# Minibinder variants against myosin heavy chain kinase B

The target is the alpha-type protein kinase domain of myosin heavy chain kinase B from Dictyostelium discoideum.

Target sequence: DPYTTTAQWTCTATLVKVEPVPFAEGAFRKAYHTLDLSKSGASGRYVSKIGKKPTPRPSYFEDVKMQMIAKKWADKYNSFKPPKKIEFLQSCVLEFVDRTSSDLICGAEPYVEGQYRKYNNNSGFVSNDERNTPQSFSHFTYEHSNHQLLIIDIQGVGDHYTDPQIHTYDGVGFGIGNLGQKGFEKFLDTHKCNAICQYLNLQSI

Starting binder: LSGFEALIADLDEDLVKEILEVFARRNKLPNDSPEAKALLAEAARLAKKQAKKGVVKLFNWDKPQ

A model of the two together, with the target as the first chain:
């Protein structure tokens, strides 16, 4: 529960301005340029992501928690000194206080300029992109969790990632996209170890 | 130009400054206190004067430093 005082949630108030027309759209959400007016220049530039269909409030908080767990895994991956370091964007939840839209809620994250790419997904897709890092990161999480966890849906701009999905051996948590062991199987069916997997001494799979 | 440049256009800097001062007071208070709620409502009223701005509660999940 994001409202408990024992959670690692912090809550502050700020002023934002959201572009009325989305600049991008995926299967489930639309993306909108957003300014945090308490900041200036590039540091105030954000992306707000709003569900196309009504989405339960807790889902927005669970998505942030999942991304922050992925961010911790990226920190661990980076500690092994891979050829390229990665970062999951620090995401947050924005809940509007406006009386006409008091129940409006969205996810938000820093804006990163560049070409957005989807490198792998939760069904075994692997991009022909020239980058070895996304697959090696997913493999890293599977091995270094002793096969208990797999971070997938690696996507973003360059090595700045967002919107991951986590599969767990027991299939518990991380929303409807946690496919459990079937998610592991889909990854294993299409993954081909690459030079970065070898560099990190990951067990061949 | 970019969507961010369009958002910057027509900012009422004095109103933004006024609202940010309300936040400075609000953010020092417990989130569930009546005073914090009242200050948030005040900021929302001010923001409505300049359509397309929104007062938000921003939730971060991170470890205390």
């Amino acid at each position: 529960d994001p409202y408990t005082t024992t959670a690692q949630w912090t809550c502050t108030a700020t002023l934002v301005k959201v572009e009325p027309v989305p600049f991008a759209e995926g299967a489930f959400r639309k993306a909108y340029h957003t300014l945090d007016l308490s900041k200036s220049g590039a540091s105030g530039r954000y992306v707000s992501k709003i569900g196309k269909k009504p989405t339960p409030r807790p889902s927005y908080f669970e998505d942030v928690k999942m991304q922050m767990i992925a961010k911790k895994w990226a920190d661990k991956y980076n500690s092994f000194k891979p050829p390229k370091k990665i970062e999951f964007l620090q995401s947050c939840v924005l809940e509007f206080v406006d009386r006409t839209s008091s129940d409006l809620i969205c996810g938000a994250e820093p804006y990163v300029e560049g070409q957005y790419r989807k490198y792998n997904n939760n069904s075994g897709f692997v991009s022909n992109d020239e980058r070895n890092t996304p697959q090696s990161f997913s493999h890293f999480t599977y091995e270094h969790s002793n096969h208990q966890l797999l971070i997938i849906d690696i996507q973003g701009v360059g090595d700045h990632y967002t919107d991951p999905q986590i599969h767990t051996y027991d299939g518990v948590g991380f929303g409807i996209g946690n496919l459990g062991q079937k998610g592991f199987e889909k990854f294993l069916d299409t993954h081909k170890c690459n030079a970065i997997c070898q560099y990190l001494n990951l067990q061949s799979i | 130009l970019s969507g961010f440049e369009a958002l910057i256009a027509d900012l009422d800097e004095d109103l933004v400054k006024e609202i940010l001062e309300v936040f400075a007071r609000r953010n020092k208070l417990p989130n569930d206190s009546p005073e914090a709620k009242a200050l948030l409502a005040e900021a929302a009223r001010l923001a409505k004067k300049q359509a397309k701005k929104g007062v938000v509660k921003l939730f971060n999940w991170d470890k205390p430093q």

All structures and binding outcomes here are computed predictions, not laboratory measurements.

## The binder's strand and neighbouring helices

Would I19T+L58V+F59E be a gain or a loss for binding?

A large predicted loss, so the starting binder remains the parent sequence. Binder F59 lies against target Y3, W9, C11, F61 and V93. Glutamate loses Y3 and brings a negative charge into this largely nonpolar patch, near target E95. That is a plausible cause, though not an isolated one: binder V58 also loses target T14, while binder T19 still touches target L15.

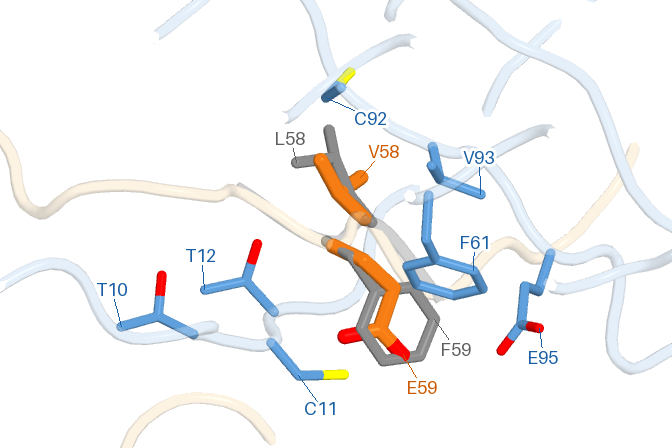
F59E and L58V near target T12, F61, V93 and E95, with old side chains gray, new ones orange and target residues blue. The close-ups each come from a single predicted structure, whose polar contacts are dashed; the text goes by what most predictions agree on, which may be fewer bonds.

What is the net effect of L58V+W61L?

Essentially none is predicted, and the parent sequence stays. Binder V58 again loses target T14. Binder L61 keeps target W9, K65 and M68, trades I69 for A7, and adds a backbone hydrogen bond to Q90. A smaller hydrophobic side chain seems adequate there.

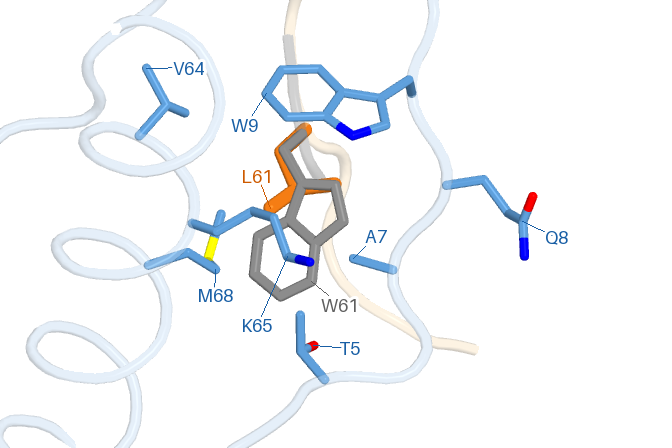
W61L beside target A7, W9, K65 and M68.

Would L40Y+K53L+W61V make the binder better?

Probably, yes: predicted binding is far better, and this variant becomes the parent sequence. Binder Y40 adds target A13, binder L53 shifts from target L15 and L37 to K17, and binder V61 rests on target A7, W9 and M68. Binder K52 now pairs its backbone with target V18 and forms a salt bridge with target E19. The extended strand pairing may help, but no single change can take the credit.

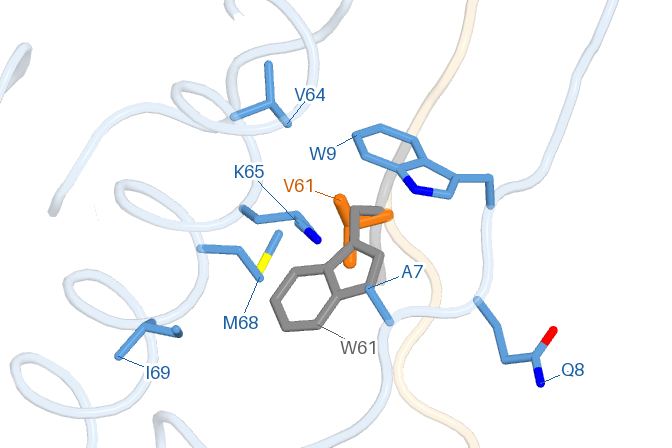
W61V beside target A7, W9 and M68.

## The chain ends and the paired strand

What would you expect from L1M+Q65S?

Expect roughly unchanged binding; neither change is kept. Binder position 1 has no lasting target contact with either side chain, and binder Q65 has only a glancing touch on target Q8 to lose.

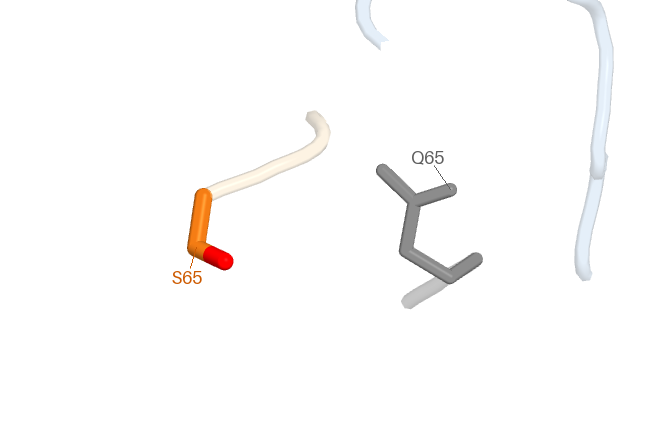
Q65S, with the old binder overlaid on the new pose and no target residue near enough to draw.

What might G54S+P64Q do to the strength of binding?

It is predicted to weaken it, so both changes are dropped. Binder S54 keeps its backbone bond to target V16 and adds contact with F96, while binder position 64 still only grazes target Q8. However, binder V56 loses target L94 and E95, and binder K52 loses its salt bridge, suggesting a less well seated strand.

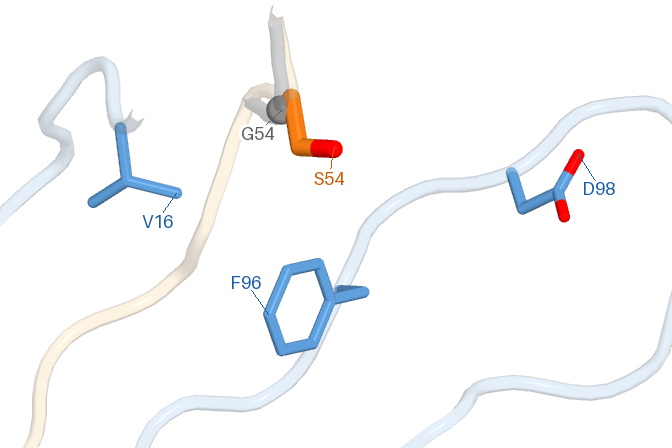
G54S beside target V16, F96 and D98.

Would N60T+Q65N be a gain or a loss?

Neither, by prediction, and the parent sequence stands. Binder position 60 bonds to target T10 through its backbone, which threonine preserves. Binder N65 gains hydrogen bonds to target T5 and K72, but such bonds at a chain end may add little, since water competes for them.

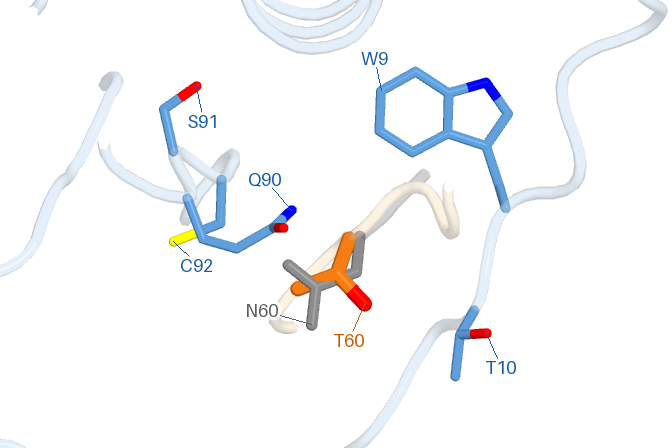
N60T beside target W9, T10 and Q90.

## The first helix and the strand's hydrophobic contacts

What is the net effect of altering the parent sequence with F4Y+F59V+V61L?

A net loss in predicted binding, so the variant is set aside. Binder Y4 leaves target H33, Y46 and Y111 for S40 and G41, and the smaller binder V59 no longer packs against target C11 or V93. Either loss of aromatic packing could matter. Binder L61, tolerated earlier, is a less likely cause.

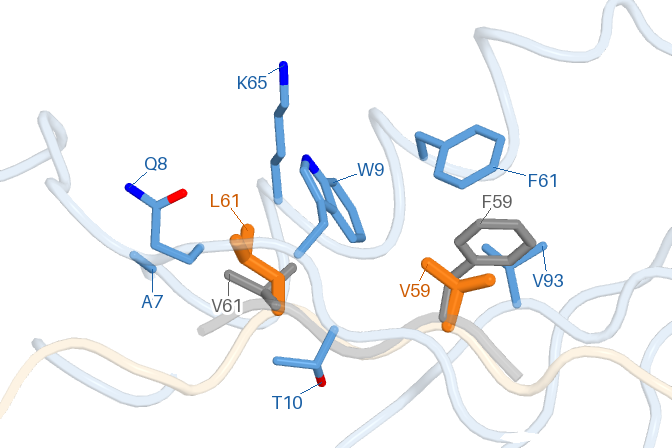
F59V and V61L near target W9, F61, K65 and V93.

Would N60H+V61W improve the binder?

Probably not; predicted binding looks unchanged, and neither change is kept. Binder H60 adds target Q90 and C92, and binder W61 adds target T5, Q8 and K65. Losses elsewhere, including binder K52's salt bridge, may offset the extra packing.

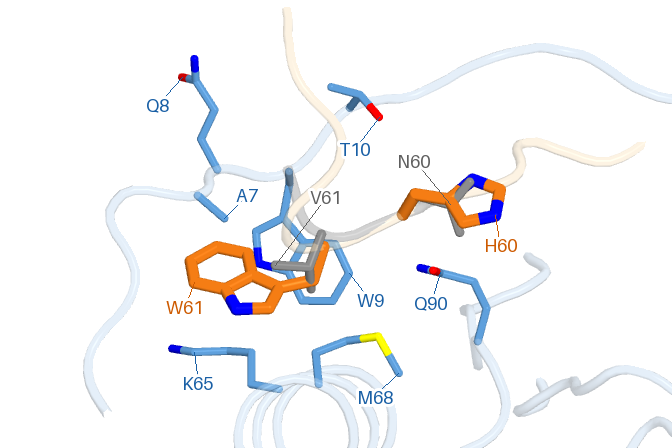
V61W and N60H near target Q8, W9, M68 and Q90.

What would you expect if D10E+V56S were applied?

Expect weaker binding, so the parent sequence stays. Binder D10 forms a salt bridge with target K17, which glutamate only brushes. Binder V56 sits among target T14, V16, L94, E95 and F96, whereas the small, polar serine keeps the backbone bond but packs only against F96. Both changes could contribute.

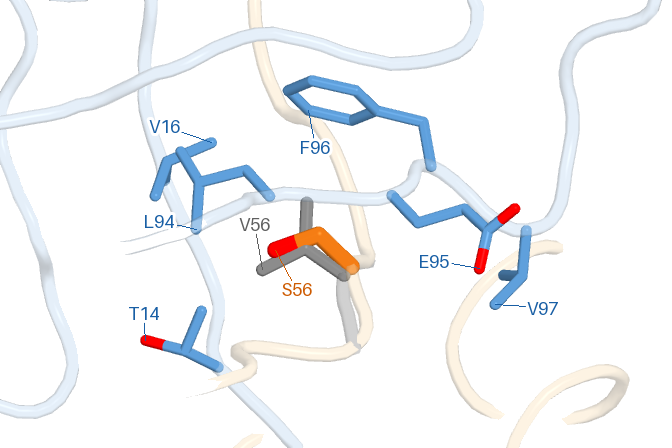
V56S among target T14, V16, L94 and F96.

What, if anything, would L1M+L58V do to binding strength?

Probably weaken it, though this prediction is uncertain; the variant is not kept. Binder M1 makes no stable contact, and binder V58 retains target T14, C92 and L94, so these contacts do not explain the result.

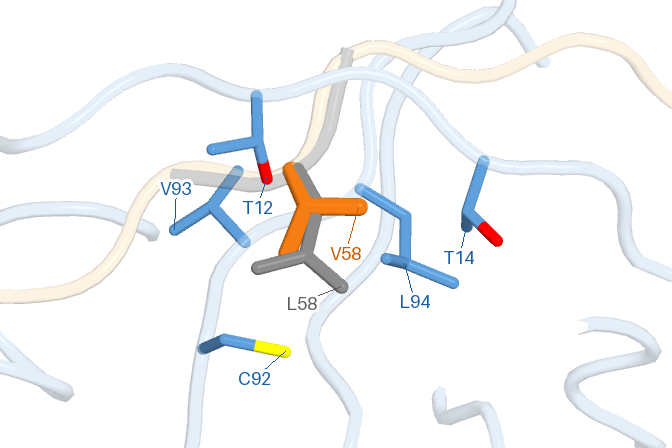
L58V beside target T12, T14, C92 and L94.

## The ends of the strand

Would Y40L+G54Y be a gain or a loss?

A slight predicted gain, making this the parent sequence. Restoring binder L40 gives up target A13 but keeps V97. Binder Y54 retains the backbone bond to target V16 and lies against V18 and F96. Its ring may cover nonpolar surface that glycine and serine cannot, though its effect is not isolated.

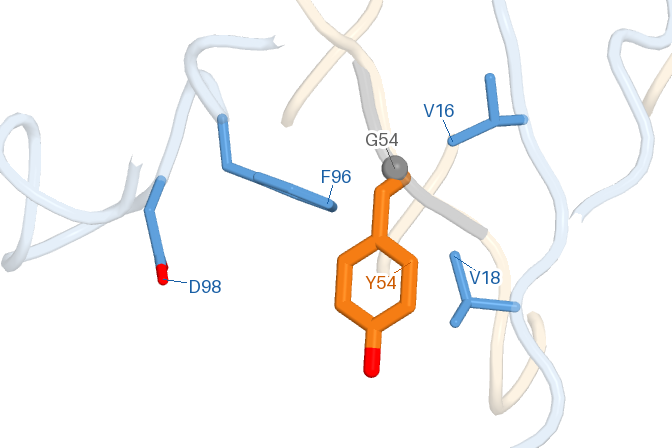
G54Y beside target V16, V18 and F96.

What is the net effect of K52G+V61W?

A net gain in predicted binding, and both changes enter the parent sequence. Binder G52 gives up lysine's contacts with target K17, E19 and P20 but keeps the backbone pairing with V18, while binder A51 gains a backbone bond to target K17. Binder W61 adds target Q8 and K65. Since V61W brought no gain alongside N60H, glycine's flexibility may matter here, alone or with the tryptophan.

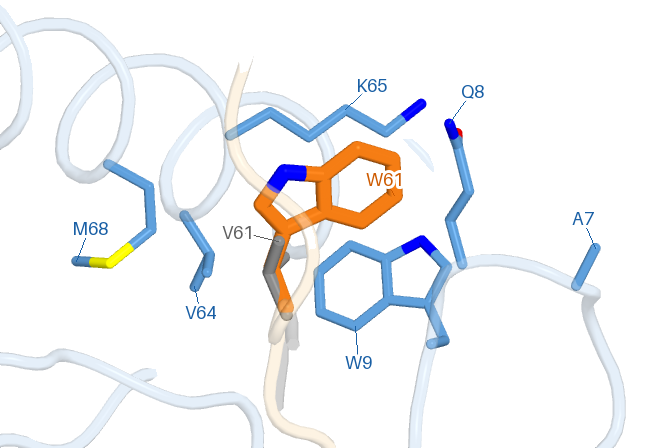
V61W beside target Q8, W9, K65 and M68.

## Helix contacts alongside the strand

Would F4P+N31G make the binder better?

Probably not; predicted binding looks worse, and the parent sequence stays. Binder F4 touches target H33, L35, R45 and Y111, while proline reaches only R45. Binder position 31 has no persistent contact either way, so the missing ring is the likelier cause.

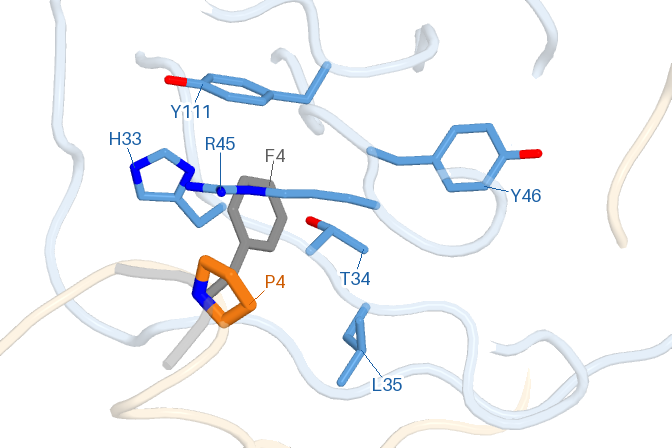
F4P beside target H33, L35, R45 and Y111.

What would you expect from I19V+V55P+W61Y?

Expect about the same binding, so these changes are not kept. Binder V19 still touches target L15, binder P55 keeps the packing and backbone bond with target V97, and binder Y61 meets the same residues as tryptophan.

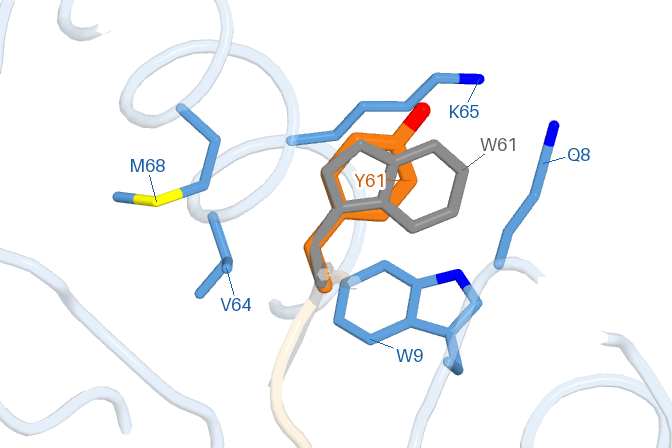
W61Y beside target Q8, W9, K65 and M68.

## The interface as a whole

The best design carries K52G+K53L+G54Y relative to the start and is predicted to bind far better, with a confidently modelled interface.

Its sequence: LSGFEALIADLDEDLVKEILEVFARRNKLPNDSPEAKALLAEAARLAKKQAGLYVVKLFNWDKPQ

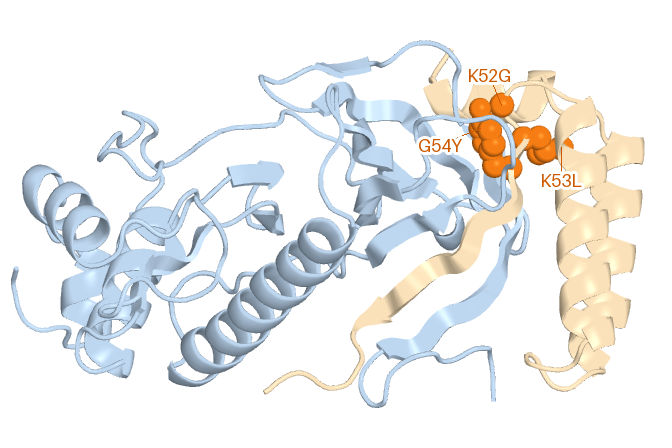
The final complex, with the target pale blue, the binder pale orange and side chains that differ from the start as orange spheres.

The predictions favor a binder whose backbone, from positions 52 to 60, pairs with target T10 to V18 on one side and V93 to V97 on the other. Along that binder stretch they favor glycine at 52, hydrophobic L53, V56 and probably L58, and aromatic Y54 and F59. Binder position 61 accepts several hydrophobic or aromatic side chains.

In the binder's helices, the favored design places F4 against target H33, L35 and Y111, D10 beside target K17, and nonpolar I19, L20 and F23 over target L15.

Because the changes come in groups, advice on single positions is inferred. The predictions argue against a charged or small residue at binder position 59, serine at 54 or 56, and proline or tyrosine at 4, and they show little to gain at the chain ends.